# Editing a minibinder against a Sulfoacidibacillus PadR protein

A tryptophan on a β-strand marks this site on the transcription regulator PadR N-terminal domain-containing protein from Sulfoacidibacillus. Every structure and binding outcome described here is computed rather than measured.

Target sequence, possibly one domain of the protein: MSFTGSLSADSRQKRQTGKHLPAFLLLLIAKRPAHGGALMTELGELLPDWTIDSGGVYRVLRDMEEHGLLHSAWDTPDGGPPRRIYMLTSEGRQELERWREDILARKRGLDLFVNMYDEWIRQNPES

Starting minibinder, 64 residues: MTVPEFKAMLAPEGARLVAGHRRRARERGTPVNNPALRADVALHLEVAGQLIRRFKRRQRRRAQ

Structure prediction before any mutation:
Amino acid sequence: MSFTGSLSADSRQKRQTGKHLPAFLLLLIAKRPAHGGALMTELGELLPDWTIDSGGVYRVLRDMEEHGLLHSAWDTPDGGPPRRIYMLTSEGRQELERWREDILARKRGLDLFVNMYDEWIRQNPES
Amino acid sequence: MTVPEFKAMLAPEGARLVAGHRRRARERGTPVNNPALRADVALHLEVAGQLIRRFKRRQRRRAQ
Repeated sequence: MSFTGSLSADSRQKRQTGKHLPAFLLLLIAKRPAHGGALMTELGELLPDWTIDSGGVYRVLRDMEEHGLLHSAWDTPDGGPPRRIYMLTSEGRQELERWREDILARKRGLDLFVNMYDEWIRQNPES
Repeated sequence: MTVPEFKAMLAPEGARLVAGHRRRARERGTPVNNPALRADVALHLEVAGQLIRRFKRRQRRRAQ
């Protein structure tokens, strides 16, 4: 089941790593306004096992802004090409809160699985 | 690029924020002017101000 409350970007094969990319992007931007390059660097450091391409990240950012979860403005650091600085809107903060609730429910399900597996192993110690 | 030109580049961004809020409010049947809009505009202006101040500092350093 995909995240039904998210922007549901149809990334098909490009977002194999996780349906939680929007959640992490919202959280990183909530910490401070950031441009896409910085977000990609942080994601790579936080989630090294995910396969994240720049096109997918920028597409999610664009979709979230179109839906009112983000706002952006141009910046021209050191006289280079303009880049977009993203910031979290009030609706984006509400969406991040919904993501937290959804993720917590998912964690409980995963904890249940682990507990069931561990119980099964205790009942079958002869391995 | 000059400081006035940089500021002019930022002006449409605030207008776009307001326009997006207005469009979504119409789609939802909710009031256009609301605390969420005011908060989002305030944040945009705060960030825009930071960008302008940073741009001015860079211009001063380059002039030295």

The tryptophan, W74, lies in the target strand running from H71 to D75, and another strand carries R84 and M87. Around them are loops bearing T76 to D78 and T89, and helices bearing E65 to H67, S90 and E91. The binder lays two helices across this surface. Each round makes one edit to the working design, meaning the best binder so far.

## Round 1: P12R

Binder P12, in helix 1, has no lasting contact with the target. The modeled complex suggests that P12R tightens binding greatly over the starting design, and the edit is carried forward.

R12 makes no lasting contact either. Elsewhere, binder R58 gains a salt bridge to target D78, while binder E13 shifts its hydrogen bond to the backbone of target W74 and loses its salt bridge to R84. Proline lacks the amide hydrogen that a helix uses for bonding, so a better-formed helix 1 is a plausible explanation.

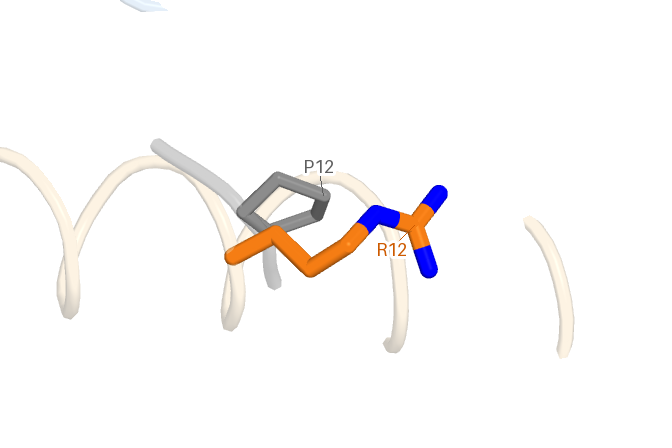
P12R is shown with the old side chain in gray and the new in orange, with no target residue (blue in other close-ups) near enough to draw. Only one of the repeated predictions is pictured each time, with dashes for its possible hydrogen bonds; the text counts only contacts that most of the models share.

## Round 2: R16N

Binder R16, in helix 1, sits near another positive charge, target R84. The predicted affinity with R16N roughly equals that of the working design, so R16 stays.

N16 has no steady partner. Binder F55 settles against target T76, and binder R58 loses its salt bridge to target D78. Any relief from charge repulsion may be too small to matter.

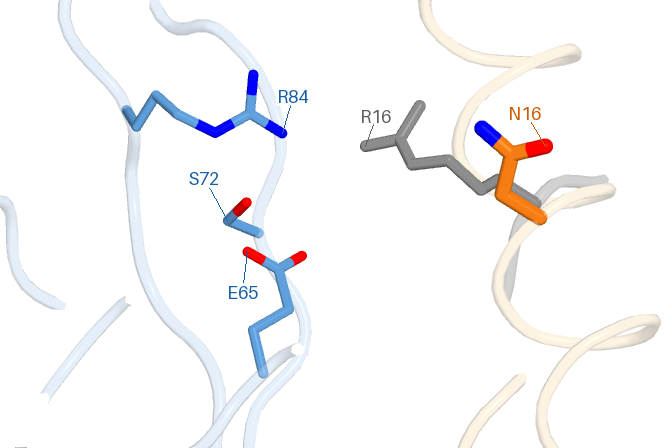
R16N is shown with target E65, S72 and R84.

## Round 3: D40Q

Binder D40, in helix 2, rests against target T89 and S90 and hydrogen-bonds to both the backbone and side chain of S90. If you make D40Q, predicted binding drops sharply, and the edit is discarded.

The variant cannot be placed reliably on the target. A short carboxylate suits the exposed backbone at the start of a helix, where S90 sits, and the longer, neutral glutamine probably cannot reproduce that fit.

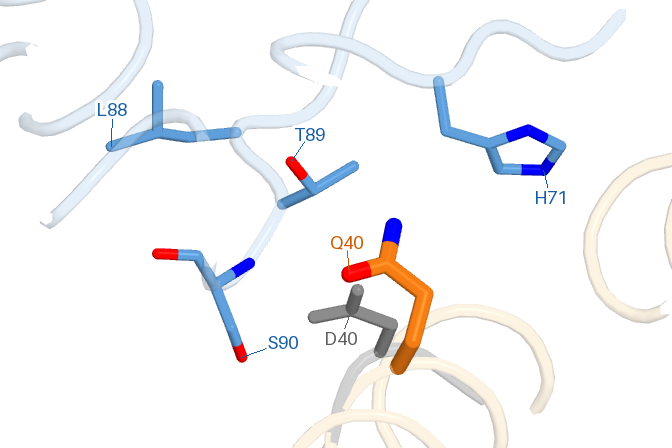
D40Q, overlaid on the earlier design's pose, is shown with target H71, L88, T89 and S90.

## Round 4: R54L

Binder R54, in helix 2, forms a salt bridge with target D75. Modeling suggests that R54L loosens binding severely, so R54 stays.

No dependable arrangement of the complex emerges. Leucine cannot pair with a carboxylate, which suggests that this charge pair helps anchor helix 2.

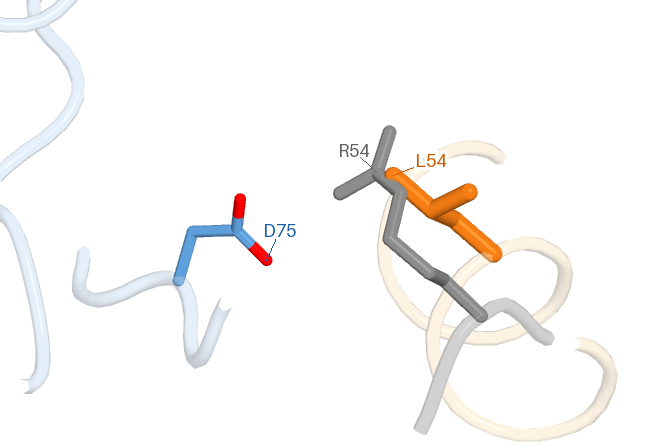
R54L is shown with target D75.

## Round 5: F55Y

Binder F55, in helix 2, only grazes target T76. The computed affinity with F55Y about matches that of the working design, which keeps F55.

Y55 lies more fully against T76. Both rings appear acceptable here, and the added contact seems to be worth little.

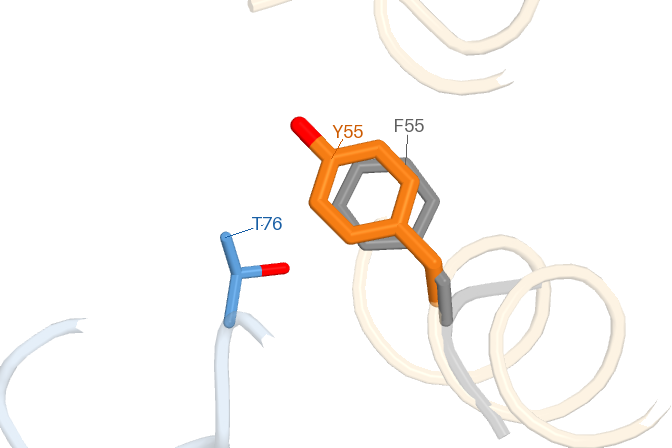
F55Y is shown with target T76.

## Round 6: D40P

Proline replaces binder D40, the helix 2 residue that touches target T89 and hydrogen-bonds to S90. With this edit, expected binding falls steeply, and D40 is retained.

As with glutamine, the binder finds no well-defined position. Proline may also distort the helix, but both variants lack the carboxylate that engages S90, making that the likely common cause.

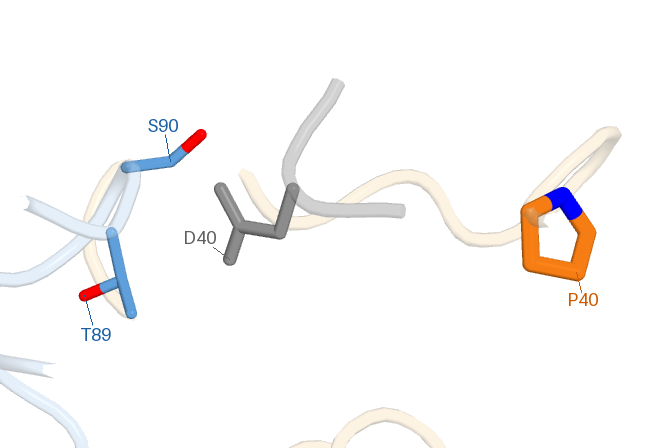
D40P, overlaid on the earlier design's pose, is shown with target T89 and S90.

## Round 7: L51A

Binder L51, in helix 2, leans against target D75. The modeled complex suggests that L51A loosens binding, and the edit is dropped.

A51 still touches D75. Binder R58 leaves target D78 and hydrogen-bonds to the backbone of P77 and G80. Leucine probably covers the end of the strand more completely than a methyl group can.

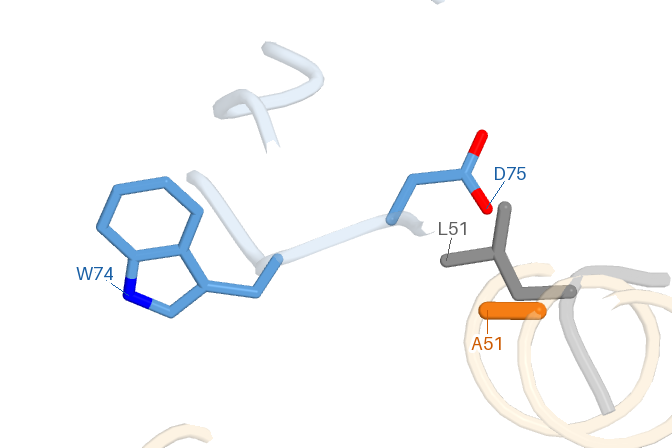
L51A is shown with target W74 and D75.

## Round 8: R16M

Methionine replaces binder R16, which lies close to the like charge of target R84. Predicted affinity is about level with that of the working design, which is unchanged.

M16 finds no stable contact, and the salt bridge from binder R58 to target D78 disappears. Round 2 also loses that bridge without a clear cost, so it probably does not explain the gain in round 1.

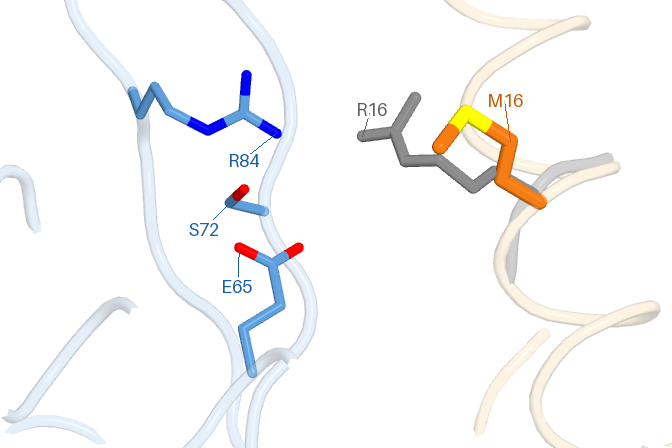
R16M is shown with target E65, S72 and R84.

## Round 9: R24I

Binder R24, in helix 1, lies against target H67 and G68 and forms a salt bridge with E91. If you make R24I, modeled binding goes down, so R24 stays.

I24 keeps none of these contacts, and binder R58 and R61 lose their salt bridges to target D78. The branched, uncharged isoleucine is probably too short to reach this edge of the site.

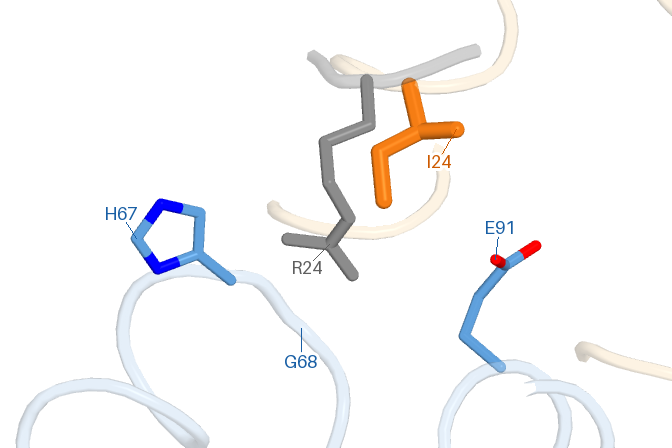
R24I is shown with target H67, G68 and E91.

## Round 10: E13D

Binder E13, in helix 1, touches target A73 and W74 and hydrogen-bonds to the W74 backbone. The model suggests that E13D tightens binding, and the edit joins P12R in the working design.

D13 keeps the A73 contact and the backbone bond and adds a salt bridge to target R84. Binder R16 gains a hydrogen bond to target S72. Meanwhile, binder R24 and R58 lose their salt bridges to target E91 and D78, and binder D40 sits less snugly against target S90. The shorter acid may fit better between the strand backbone and R84.

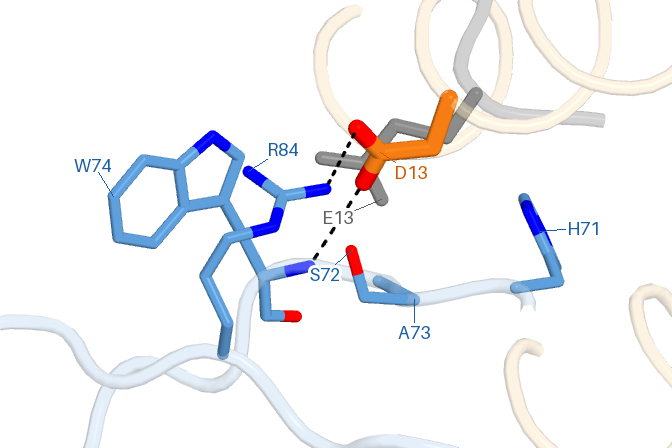
E13D is shown with target H71, S72, A73, W74 and R84.

## Round 11: R23E

Binder R23, in helix 1, just brushes target E66. The affinity predicted for R23E is essentially that of the working design, so R23 remains.

E23 has no persistent contact. Binder M1, F6 and V47 pick up contacts with target T76, D75 and P33, respectively, while binder R24 leaves target H67. Tolerance of a charge reversal suggests that position 23 is peripheral.

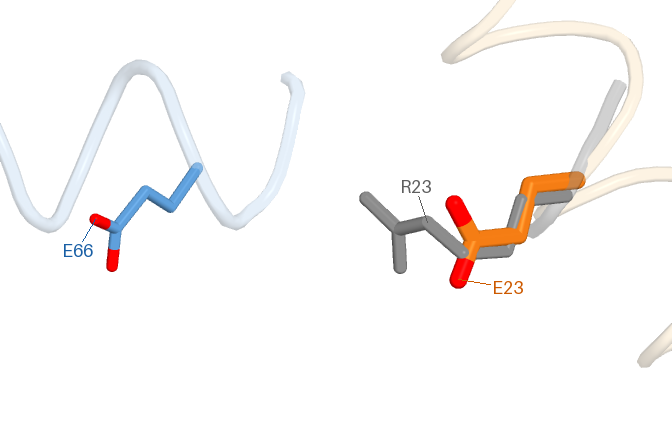
R23E is shown with target E66.

## Round 12: D13H

Binder D13 touches target A73, bonds to the W74 backbone and pairs with R84. If you make D13H, computed binding falls a long way, and D13 is kept.

H13 touches A73 and W74 and retains the backbone bond, but the salt bridge is gone. The binder shifts, and its R16 loses its links to target E65 and S72. A largely neutral ring seems a poor substitute for a small acid here.

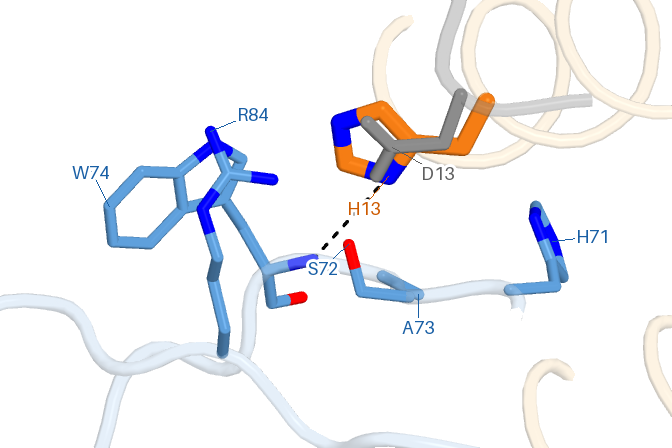
D13H is shown with target H71, S72, A73, W74 and R84.

## Round 13: D13F

Phenylalanine replaces binder D13, the partner of target A73, W74 and R84. The modeled complex points to much looser binding, and the edit is set aside.

F13 spreads across S72, A73, W74 and R84 with neither the hydrogen bond nor the salt bridge. Binder R16 loses its bonds to target S72, while binder D40 gains contact with target S90. Taken with histidine and glutamate, this suggests that small size and negative charge matter more than broad contact.

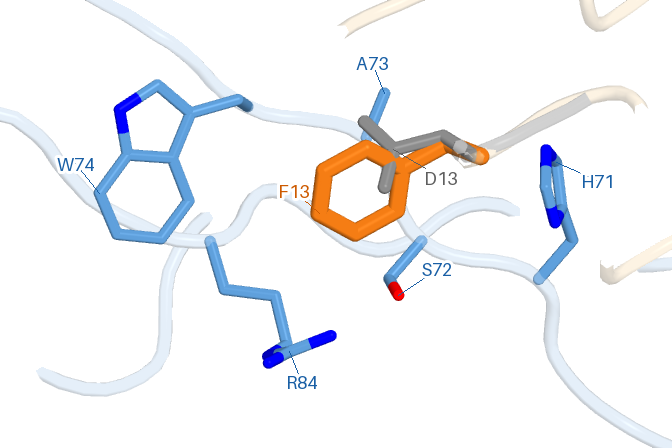
D13F is shown with target H71, S72, A73, W74 and R84.

## Round 14: R24A

Binder R24 now rests on target H67 and G68 without the E91 salt bridge. The predicted affinity with R24A trails that of the working design, which keeps R24.

A24 makes no steady contact. Binder R16 loses a hydrogen bond to target S72, while binder D40 and V47 gain contact with target S90 and P33. Isoleucine and alanine both give up H67 and G68, so arginine's reach probably matters even without the charge pair.

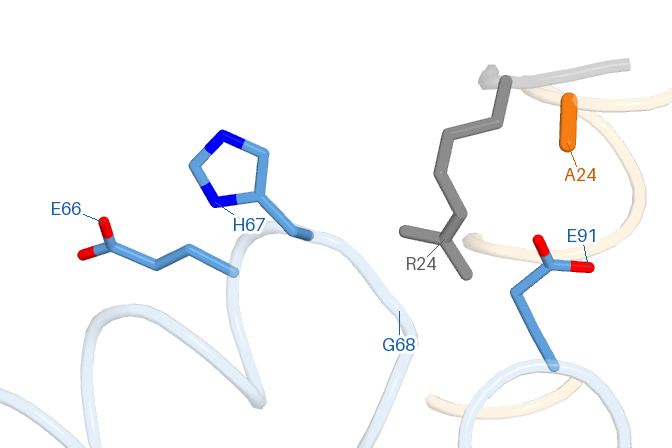
R24A is shown with target E66, H67, G68 and E91.

## Round 15: H44T

Binder H44, in helix 2, sits against target H71 and hydrogen-bonds to it. If you make H44T, predicted binding drops heavily, so H44 stays.

The variant has no trustworthy docked position. Threonine can form hydrogen bonds, but it likely lacks the length and flat surface needed to meet H71.

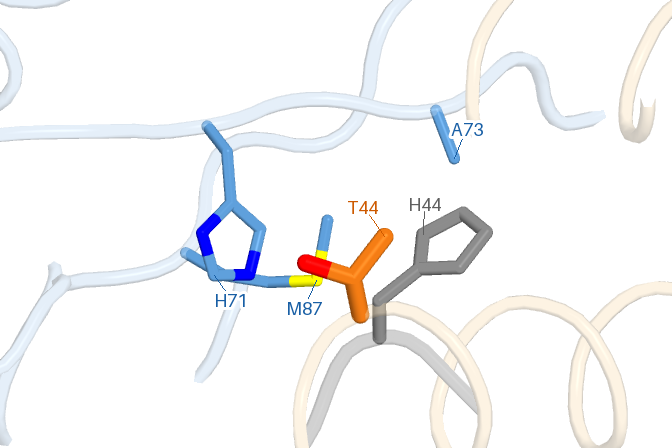
H44T is shown with target H71, A73 and M87.

## Round 16: R16L

In the working design, binder R16 pairs with target E65 and hydrogen-bonds to S72, still close to R84. Modeling suggests that R16L leaves binding about the same, and the edit is not adopted.

L16 holds none of those contacts. Asparagine and methionine also make little difference, so arginine's polar bonds may be offset by repulsion from R84 and the cost of shedding water.

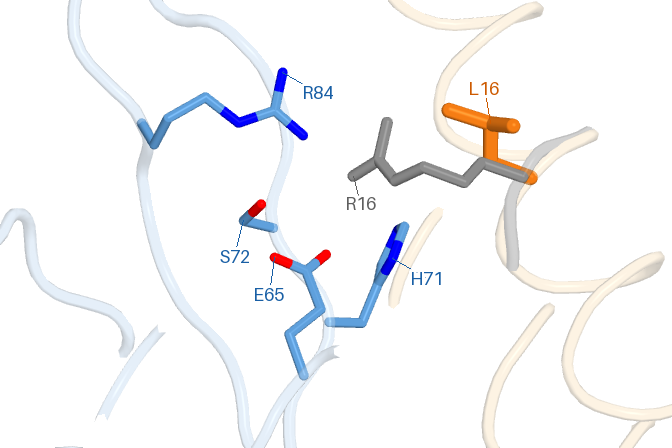
R16L is shown with target E65, H71, S72 and R84.

## Round 17: R62T

Binder R62, near the end of helix 2, forms a salt bridge with target D78. The expected affinity with R62T is on a par with that of the working design, so R62 remains.

T62 does not engage the target. A salt bridge between a helix end and a loop is probably too exposed and mobile to contribute much.

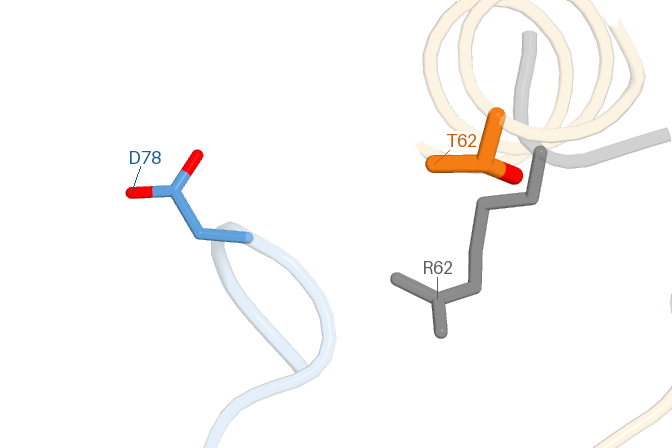
R62T is shown with target D78.

## Round 18: R58K

Binder R58, in helix 2, hydrogen-bonds to the backbone of target T76 and lies along P77 and D78. If you make R58K, predicted binding more or less stays put, and R58 is kept.

K58 preserves the backbone bond and the D78 contact but no longer touches P77. Another long, positive side chain apparently does the same job.

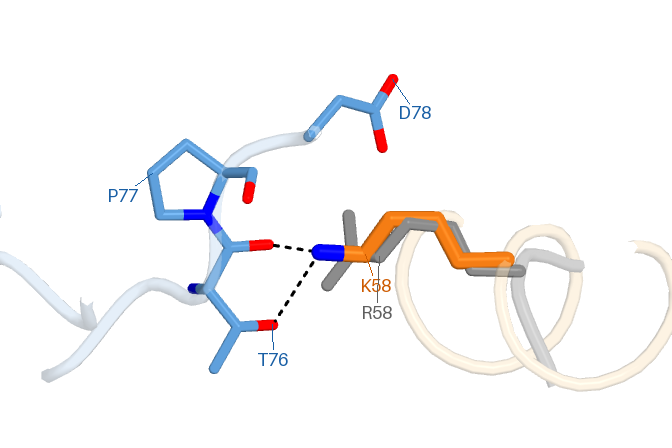
R58K is shown with target T76, P77 and D78.

## Round 19: N34L

Binder N34, early in helix 2, has no regular contact with the target. The modeled complex suggests that N34L tightens binding, and the edit is carried forward.

L34 has no regular contact either, so the interface does not explain the gain. Leucine generally favors helices more than asparagine does and may steady the binder's own fold.

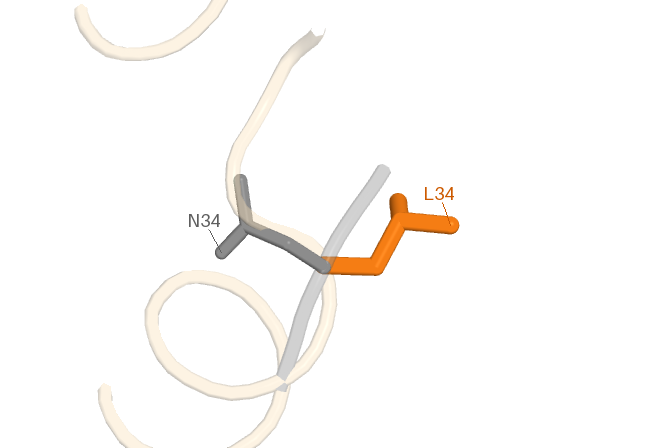
N34L is shown with no target residue near enough to draw.

## The resulting design and what the target wants

The best design overall carries P12R, E13D and N34L: MTVPEFKAMLARDGARLVAGHRRRARERGTPVNLPALRADVALHLEVAGQLIRRFKRRQRRRAQ

It is predicted to bind far better than the starting design, and its interface is modeled with confidence. Binder D13 still meets target A73 and the W74 backbone, although its salt bridge to R84 is absent from this model, which makes that pairing less certain.

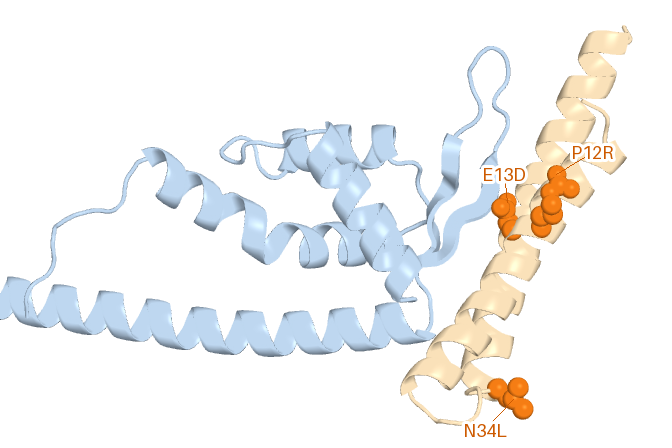
The final complex is shown with the target in pale blue, the binder in pale orange and the side chains from P12R, E13D and N34L as orange spheres.

The predictions favor a binder with closely fitted polar anchors. These are a short acid at position 13 for the backbone of target W74, aspartate at 40 for target S90, histidine at 44 for target H71, and arginine at 54 for target D75. They also favor a long arginine at 24 reaching target H67 and G68, and leucine over alanine at 51. Binder F6, M9, L17, L43 and V47 supply nonpolar contact and R28 pairs with target E91, but these positions are untested.

Binder positions 16, 23, 55, 58 and 62 tolerate the substitutions tried, even where a salt bridge is lost. Away from the interface, the models prefer arginine to proline at 12 and leucine to asparagine at 34, possibly because they support the helices. The predictions argue against rings at 13, shorter side chains at 24 or 51, and giving up the polar pairings at 40, 44 and 54.